# Side-chain recognition between a minibinder and a NO VEIN C-terminal domain protein

The target was the Protein NO VEIN C-terminal domain-containing protein from Betaproteobacteria bacterium TMED156.

Target sequence: MARNETKLWRKFKEKTPNIIWTRIENSASFGTPDLLGYNKNNTFFTVEMKVIKRYFKFSPHQKSFHIRHPKNSFILAETLAPCSVKLYEGSQILSLVSCTVVPEPLACDFNNISLYLDSL

Starting minibinder, 90 residues: MEEIMIALAKALLKRSKTPKERRYHRRVGRNIIREYRKRKLSAKSKKAYARALIFILFDMLYNISPEAFEKFLRQHGLEDFYKELEEEQQ

In silico complex, binder last:
Amino acid sequence: MARNETKLWRKFKEKTPNIIWTRIENSASFGTPDLLGYNKNNTFFTVEMKVIKRYFKFSPHQKSFHIRHPKNSFILAETLAPCSVKLYEGSQILSLVSCTVVPEPLACDFNNISLYLDSL
Amino acid sequence: MEEIMIALAKALLKRSKTPKERRYHRRVGRNIIREYRKRKLSAKSKKAYARALIFILFDMLYNISPEAFEKFLRQHGLEDFYKELEEEQQ
Repeated sequence: MARNETKLWRKFKEKTPNIIWTRIENSASFGTPDLLGYNKNNTFFTVEMKVIKRYFKFSPHQKSFHIRHPKNSFILAETLAPCSVKLYEGSQILSLVSCTVVPEPLACDFNNISLYLDSL
Repeated sequence: MEEIMIALAKALLKRSKTPKERRYHRRVGRNIIREYRKRKLSAKSKKAYARALIFILFDMLYNISPEAFEKFLRQHGLEDFYKELEEEQQ
């Protein structure tokens, strides 16, 4: 796991106290998301973490996962200059890489992202 | 359901082409099973958790080899079970 993603994970875990996280070992090119979450409503969901400078990059297997499994599949994006965090539906993965139309995030900043995931 | 997780973890190991890949597959499988066993959940929630983890393991096997994935489903009679899991994720 990249150092920047490890820092994002620590902040995300700290800011999402109502979610039981399972960190899936993601050092191989499996395409599975980094995280499986379970909230107090008994809803399971996956989160792919990305720290980006300008452009989203996803492996073919990551793209395939989010296309094949659109329900409760999310992408957590952190930009570094300026620092911000946004949550996107995983089904938007091809739109995120295309640069043609940028989809609207589901939530911005950790507090709103936490509330969104808690409500699932 | 833990039996299915163990069988999937073994199938990932069997499809390891290098020692480095084998170490990754072993660690991933062990971690998922350890996380499953560790969580103190109601019987209903534990069942849902197992189904979510099994779905993740199936996806990993598919990414390694769609052929191995199909063979695993046939060998274990899990075609209808996987279809059910997939529909839950729609």

The target's strands presented a largely nonpolar surface made of Ile24, Leu36, Tyr38 and Phe44. Around it lay a loop bearing Glu25 and Phe30, a helix bearing His61, Phe65 and Arg68, and another loop running from His69 to Asn72. The binder engaged this site mainly through helices 2 and 3.

All structures, and every gain, loss or lack of change described here, were computed rather than measured. Each round modified the best design so far, called the reference, and substitutions were carried forward only when they improved on it.

## The strand surface and its borders

Round 1 introduced A48M in helix 3, where alanine rested against the target's Phe44. The calculation rated the variant about level with the reference. Methionine met the same ring and found no other partner, suggesting that extra length was tolerated but added little.

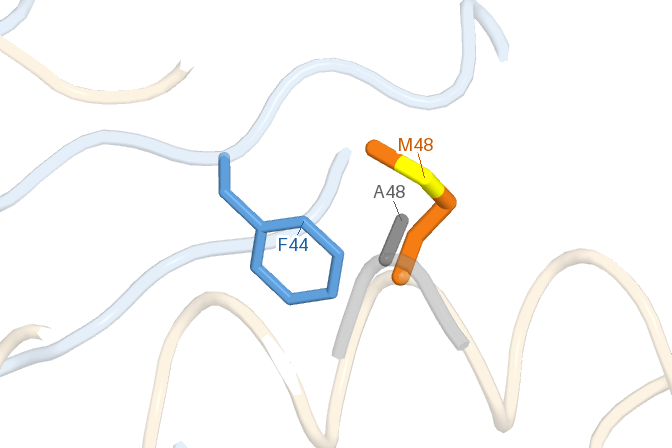
A48M beside Phe44, with the old side chain in gray, the new one in orange and the target in blue. In every panel, a dashed line is a polar contact in that particular model; only those that persist from model to model count as bonds in the text.

Round 2 combined S45D, A52F and L53K in helix 3. Ser45 had hydrogen-bonded to the target's Tyr38 and Asn42, Ala52 had touched Leu36 and Phe44, and Leu53 had touched Leu36. The variant underperformed by a wide margin in silico. Asp45 retained only Asn42, Phe52 reached additionally to target Phe45, and Lys53 traded Leu36 for a hydrogen bond to Thr22. Crowding or charge near a nonpolar surface could have been responsible.

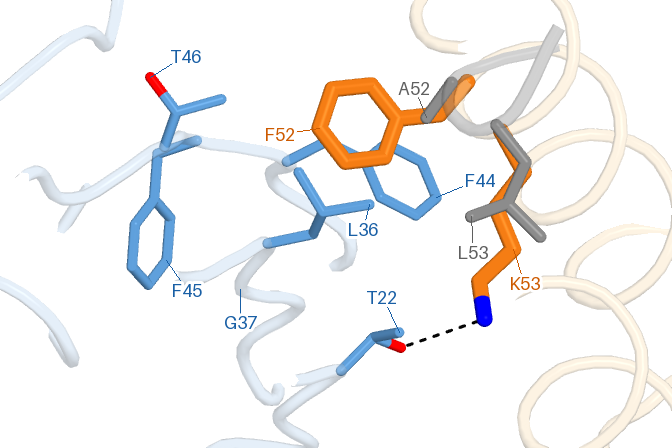
A52F and L53K with target Thr22, Leu36, Phe44 and Phe45.

Round 3 made S45Q, Y49N and D59N. Along the helix from Ser45, Tyr49 had hydrogen-bonded to target Thr22 while covering Leu36 and Phe44. Asp59 had touched target Thr32 and Phe65, with a salt bridge to Arg68 and a hydrogen bond to His69. The calculation strongly disfavored the set. Gln45 lost the serine's hydrogen bonds, Asn49 scarcely reached the target, and Asn59 replaced the salt bridge with a hydrogen bond. Losing the tyrosine's broad coverage was a plausible cost, though it was not tested alone.

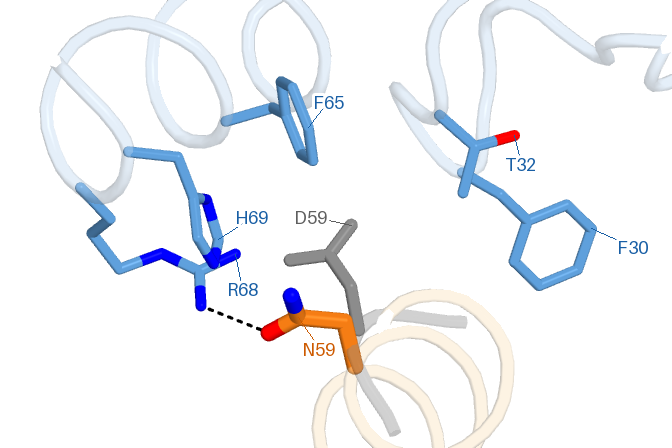
D59N with target Thr32, Phe65, Arg68 and His69.

In round 4, N31E, A48S and M60F changed residues that had contacted, respectively, the target's Arg23 backbone, Phe44, and Phe30 with Thr32. This design underperformed in silico. Glu31 lost the backbone hydrogen bond and Ser48 only grazed Phe44. Phe60 extended to target Ile24, but the binder's Ile56 lost its contact there, so the larger ring may simply have displaced a neighbor.

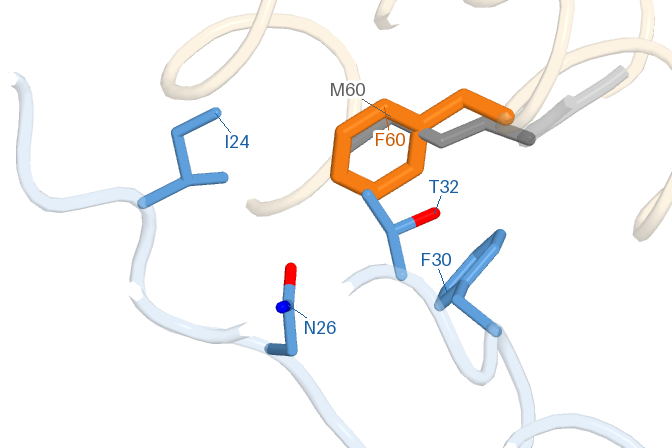
M60F among target Ile24, Asn26, Phe30 and Thr32.

Round 5 tested E35D alone, shortening a helix 2 glutamate that lay against target Thr22. It was disfavored by the calculation. Aspartate preserved both the charge and the partner, so the contacts left the result unexplained.

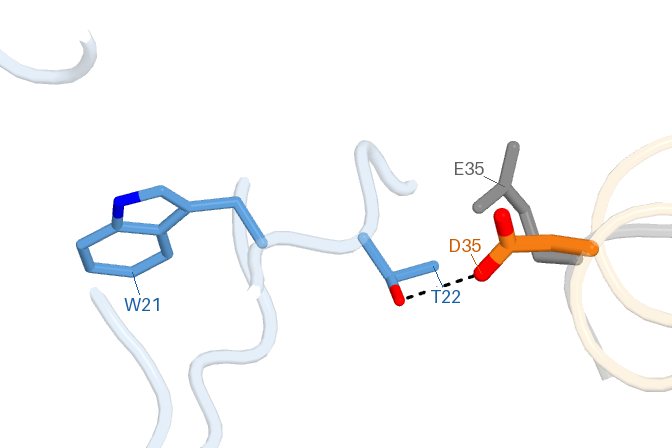
E35D beside target Trp21 and Thr22.

Round 6 paired R39G with D59L. Arg39, in a binder loop, had touched target Ile20 and hydrogen-bonded to the Trp21 backbone, while Asp59 had paired with Arg68. The variant fell far below the reference in silico. Gly39 made no lasting contact, Leu59 touched Phe65 and His69 without polar bonds, and the binder's Met60 left Phe30 and Thr32. Either substitution could have accounted for the loss.

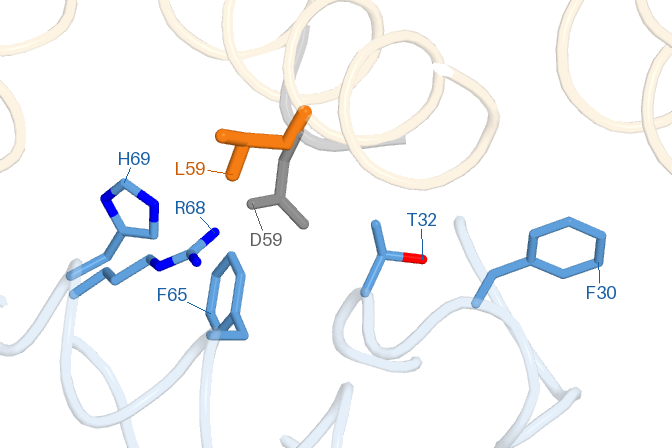
D59L with target Phe30, Thr32, Phe65, Arg68 and His69.

Round 7 applied L53F over target Leu36 and Q90E at the binder's terminus, which had only brushed Arg68 and Lys71. The calculation disfavored the pair. Phe53 added target Thr22 and Glu90 stayed peripheral, but the binder's Met60 and Ile64 both lost Phe30. The bulkier ring may have disturbed the seating of helix 3.

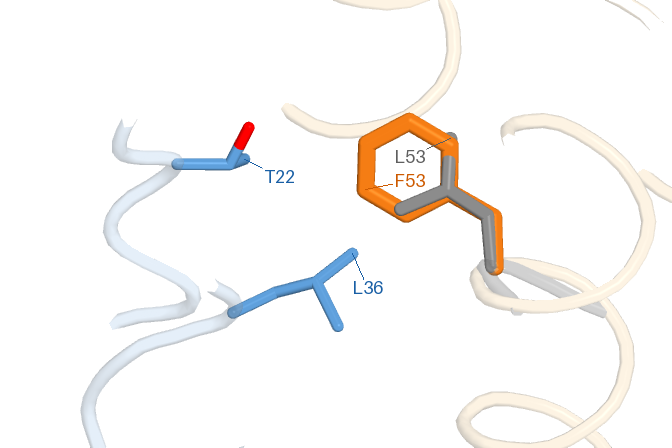
L53F beside target Thr22 and Leu36.

## Around the target's Glu25–Thr32 loop

Round 8 introduced V28T in helix 2 and Y82A in helix 5. Valine had made only glancing contact with target Glu25 and Phe30, as had tyrosine with His69. The variant outperformed the reference in silico and replaced it. Thr28 hydrogen-bonded to the Glu25 backbone, Ala82 had no persistent partner, and the binder's Phe55 gained target Phe65. Threonine offers a hydroxyl within a valine-like shape, an attractive explanation, although removing the tyrosine may also have helped.

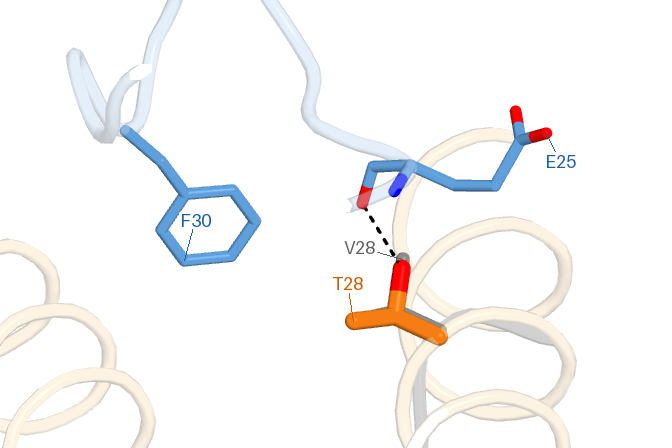
V28T beside target Glu25 and Phe30.

Round 9 combined E35L, facing target Thr22, with I56R, facing Ile24. The calculation heavily disfavored this design and could not place it reliably on the target. No new contacts could be read, but forcing a long, charged arginine into a nonpolar position was a likely difficulty.

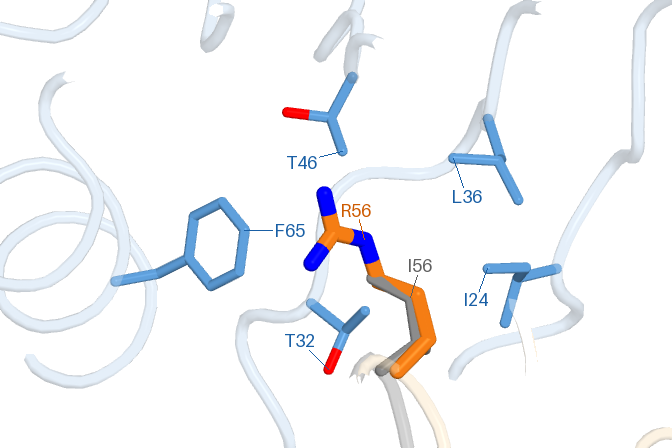
I56R with target Ile24, Thr32, Leu36, Thr46 and Phe65.

Round 10 made N63K in helix 3, where asparagine touched target Phe30 and His61 and hydrogen-bonded to the Phe30 backbone. Lysine underperformed in silico. It bonded to the backbones of Phe30, Gly31 and His61, but no longer rested against Phe30. Perhaps those bonds did not repay the cost of immobilizing and desolvating a flexible, charged side chain.

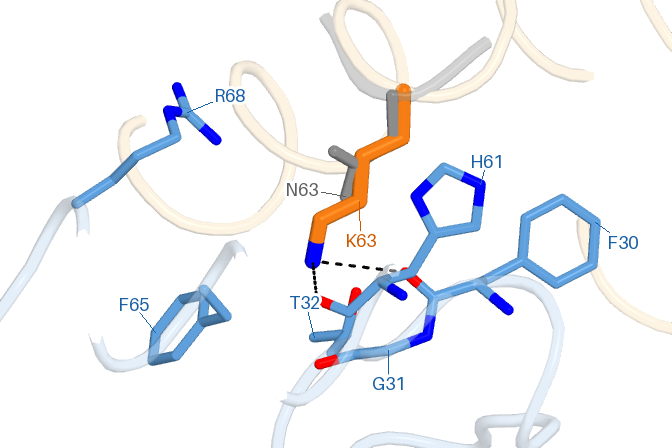
N63K with target Phe30, Gly31 and His61.

In round 11, Y24A removed a helix 2 ring that had leaned on target Ser27. The computed result was essentially unchanged, and the reference stood. Alanine hardly reached Ser27, implying that the tyrosine contact had contributed little.

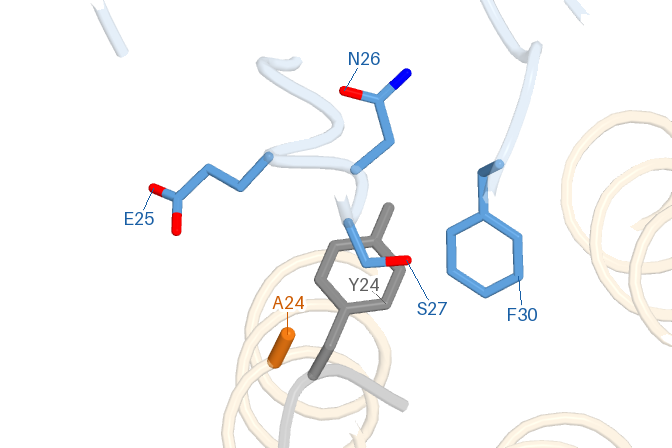
Y24A beside target Glu25, Asn26, Ser27 and Phe30.

## The target's His69 region and the adjoining strands

Round 12 introduced Q89W in helix 5, where glutamine had engaged the target only through a main-chain hydrogen bond with Lys71. The calculation favored tryptophan, and this design became the reference. Trp89 kept that bond while settling against target Phe44, Phe45, Thr46, His69 and Asn72. Its broad indole ring apparently filled a recess between strand and loop that glutamine had left unused.

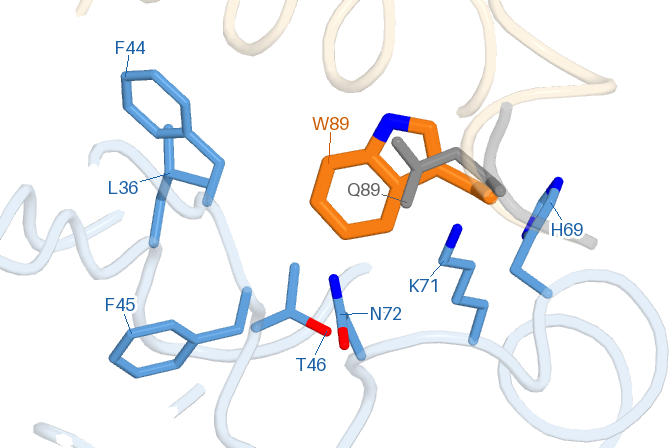
Q89W among target Phe44, Phe45, Thr46, His69, Lys71 and Asn72.

Round 13 paired I56N with E88G. Ile56 had rested on target Ile24, while Glu88 had merely skimmed Lys71. The variant underperformed severely in silico. Asn56 touched Ile24 and Thr32, Gly88 made no stable contact, and the binder's Tyr49 lost target Leu36. As in round 9, polarity at position 56 was suspect, although glycine could also have loosened helix 5.

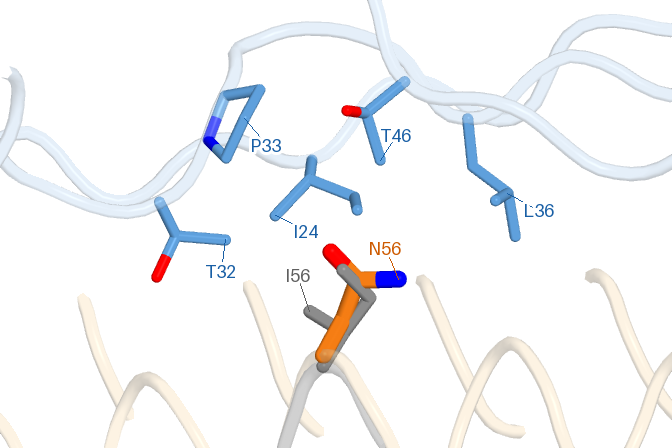
I56N with target Ile24, Thr32 and Leu36.

Round 14 tested D59P alone, replacing the aspartate that touched target Thr32 and Phe65 and paired with Arg68. It was strongly disfavored by the calculation. Pro59 held no contact, the binder shifted, and its Phe55 lost Phe65. Proline lacks the amide hydrogen used in helical bonding, so distortion of helix 3 was the probable cause.

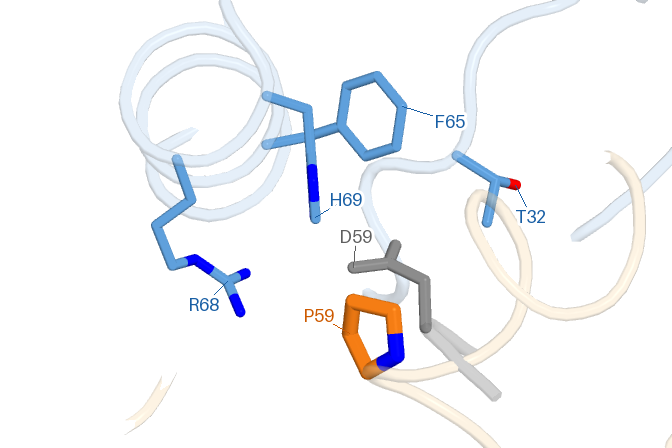
D59P with target Thr32, Phe65, Arg68 and His69.

Round 15 brought together E21V, R39L and I64M. Glu21, in helix 2, had lacked a steady partner, Arg39 had engaged target Ile20 and Trp21, and Ile64, in helix 3, had touched Phe30. The combination underperformed in silico. Val21 and Met64 both met Phe30, but the binder's His25 and Thr28 lost it. Leu39 retained Ile20 without bonding to the Trp21 backbone, hinting, like round 6, that a side-chain hydrogen-bond donor mattered there.

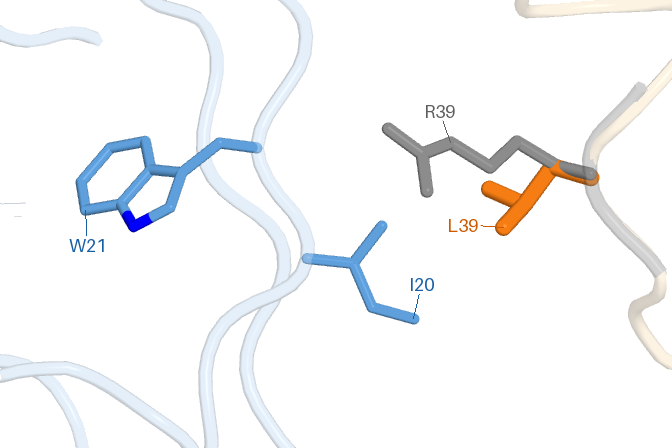
R39L beside target Ile20 and Trp21.

In round 16, W89H replaced the indole lodged between the target's Phe44 strand and His69 loop. The calculation disfavored the smaller ring. His89 kept only the main-chain bond to Lys71, as glutamine had, supporting the inference that tryptophan's advantage came from its large nonpolar surface.

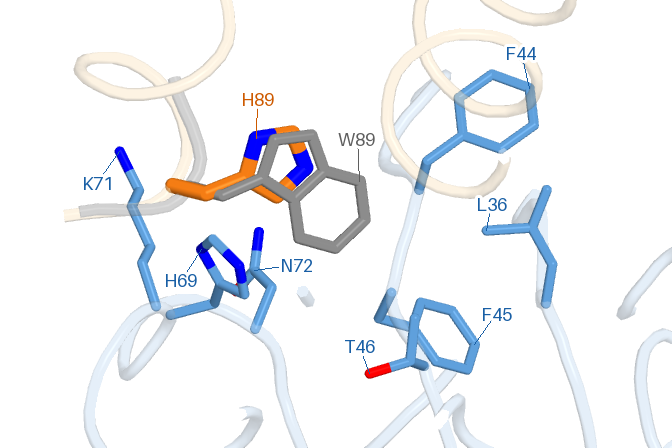
W89H with target Phe44, Phe45, Thr46, His69, Lys71 and Asn72.

Round 17 combined Y24A, R39K and D59S. On the target, Tyr24 had contacted Ser27, Arg39 had held Ile20 and Trp21, and Asp59 had met Thr32, Phe65 and Arg68. The variant outperformed the reference in silico, and all three substitutions were kept. Ala24 again only grazed Ser27, Lys39 preserved both arginine contacts, and Ser59 touched Phe65 alone. Elsewhere, the binder's Asn31 gained a hydrogen bond to the target's Glu25 backbone, Ile32 reached Ile24, and Leu41 reached Tyr38. Closer seating of helix 2 and the following loop may have helped, but no single substitution could be credited. The salt bridge from position 59 was evidently dispensable in this setting.

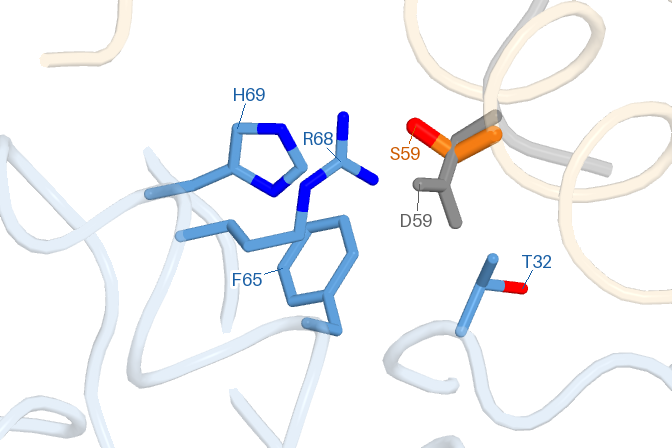
D59S with target Thr32, Phe65, Arg68 and His69.

## The assembled interface

The round 17 design was the best overall. Carrying Y24A, V28T, R39K, D59S, Y82A and Q89W, it far outperformed the starting design in silico, and its interface was predicted with confidence. In that model, the binder's Glu86 formed a salt bridge with target Arg68 and a hydrogen bond to His69.

Final sequence: MEEIMIALAKALLKRSKTPKERRAHRRTGRNIIREYRKKKLSAKSKKAYARALIFILFSMLYNISPEAFEKFLRQHGLEDFAKELEEEWQ

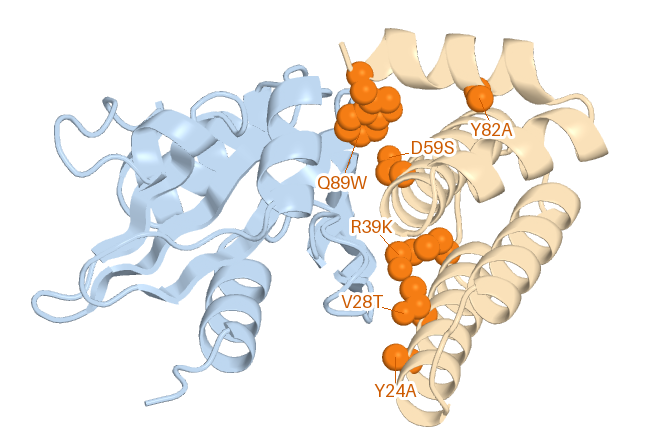
The final complex, with the target in pale blue, the binder in pale orange and side chains that differ from the start as orange spheres.

The predictions favored a binder whose helix 3 covered the target's Ile24, Leu36 and Phe44 with a fitted, mostly nonpolar face: tyrosine at 49, alanine at 52 and aliphatic side chains at 53 and 56, with alanine or methionine at 48. Most of these preferences rested on combined substitutions. The clearest isolated preference was for tryptophan at 89, over both glutamine and histidine.

Around that core, the favored designs hydrogen-bonded to the target's backbone through Thr28, Asn31, Asn63 and lysine or arginine at 39. They also kept Met60 and Ile64 against target Phe30, and glutamate rather than aspartate at 35. Binder position 24 needed no ring, and 59 accommodated aspartate or serine. The calculations argued against proline at 59 and lysine at 63 and, less directly, against polar residues at 56, added bulk or charge at 52 and 53, and loss of the donor at 39.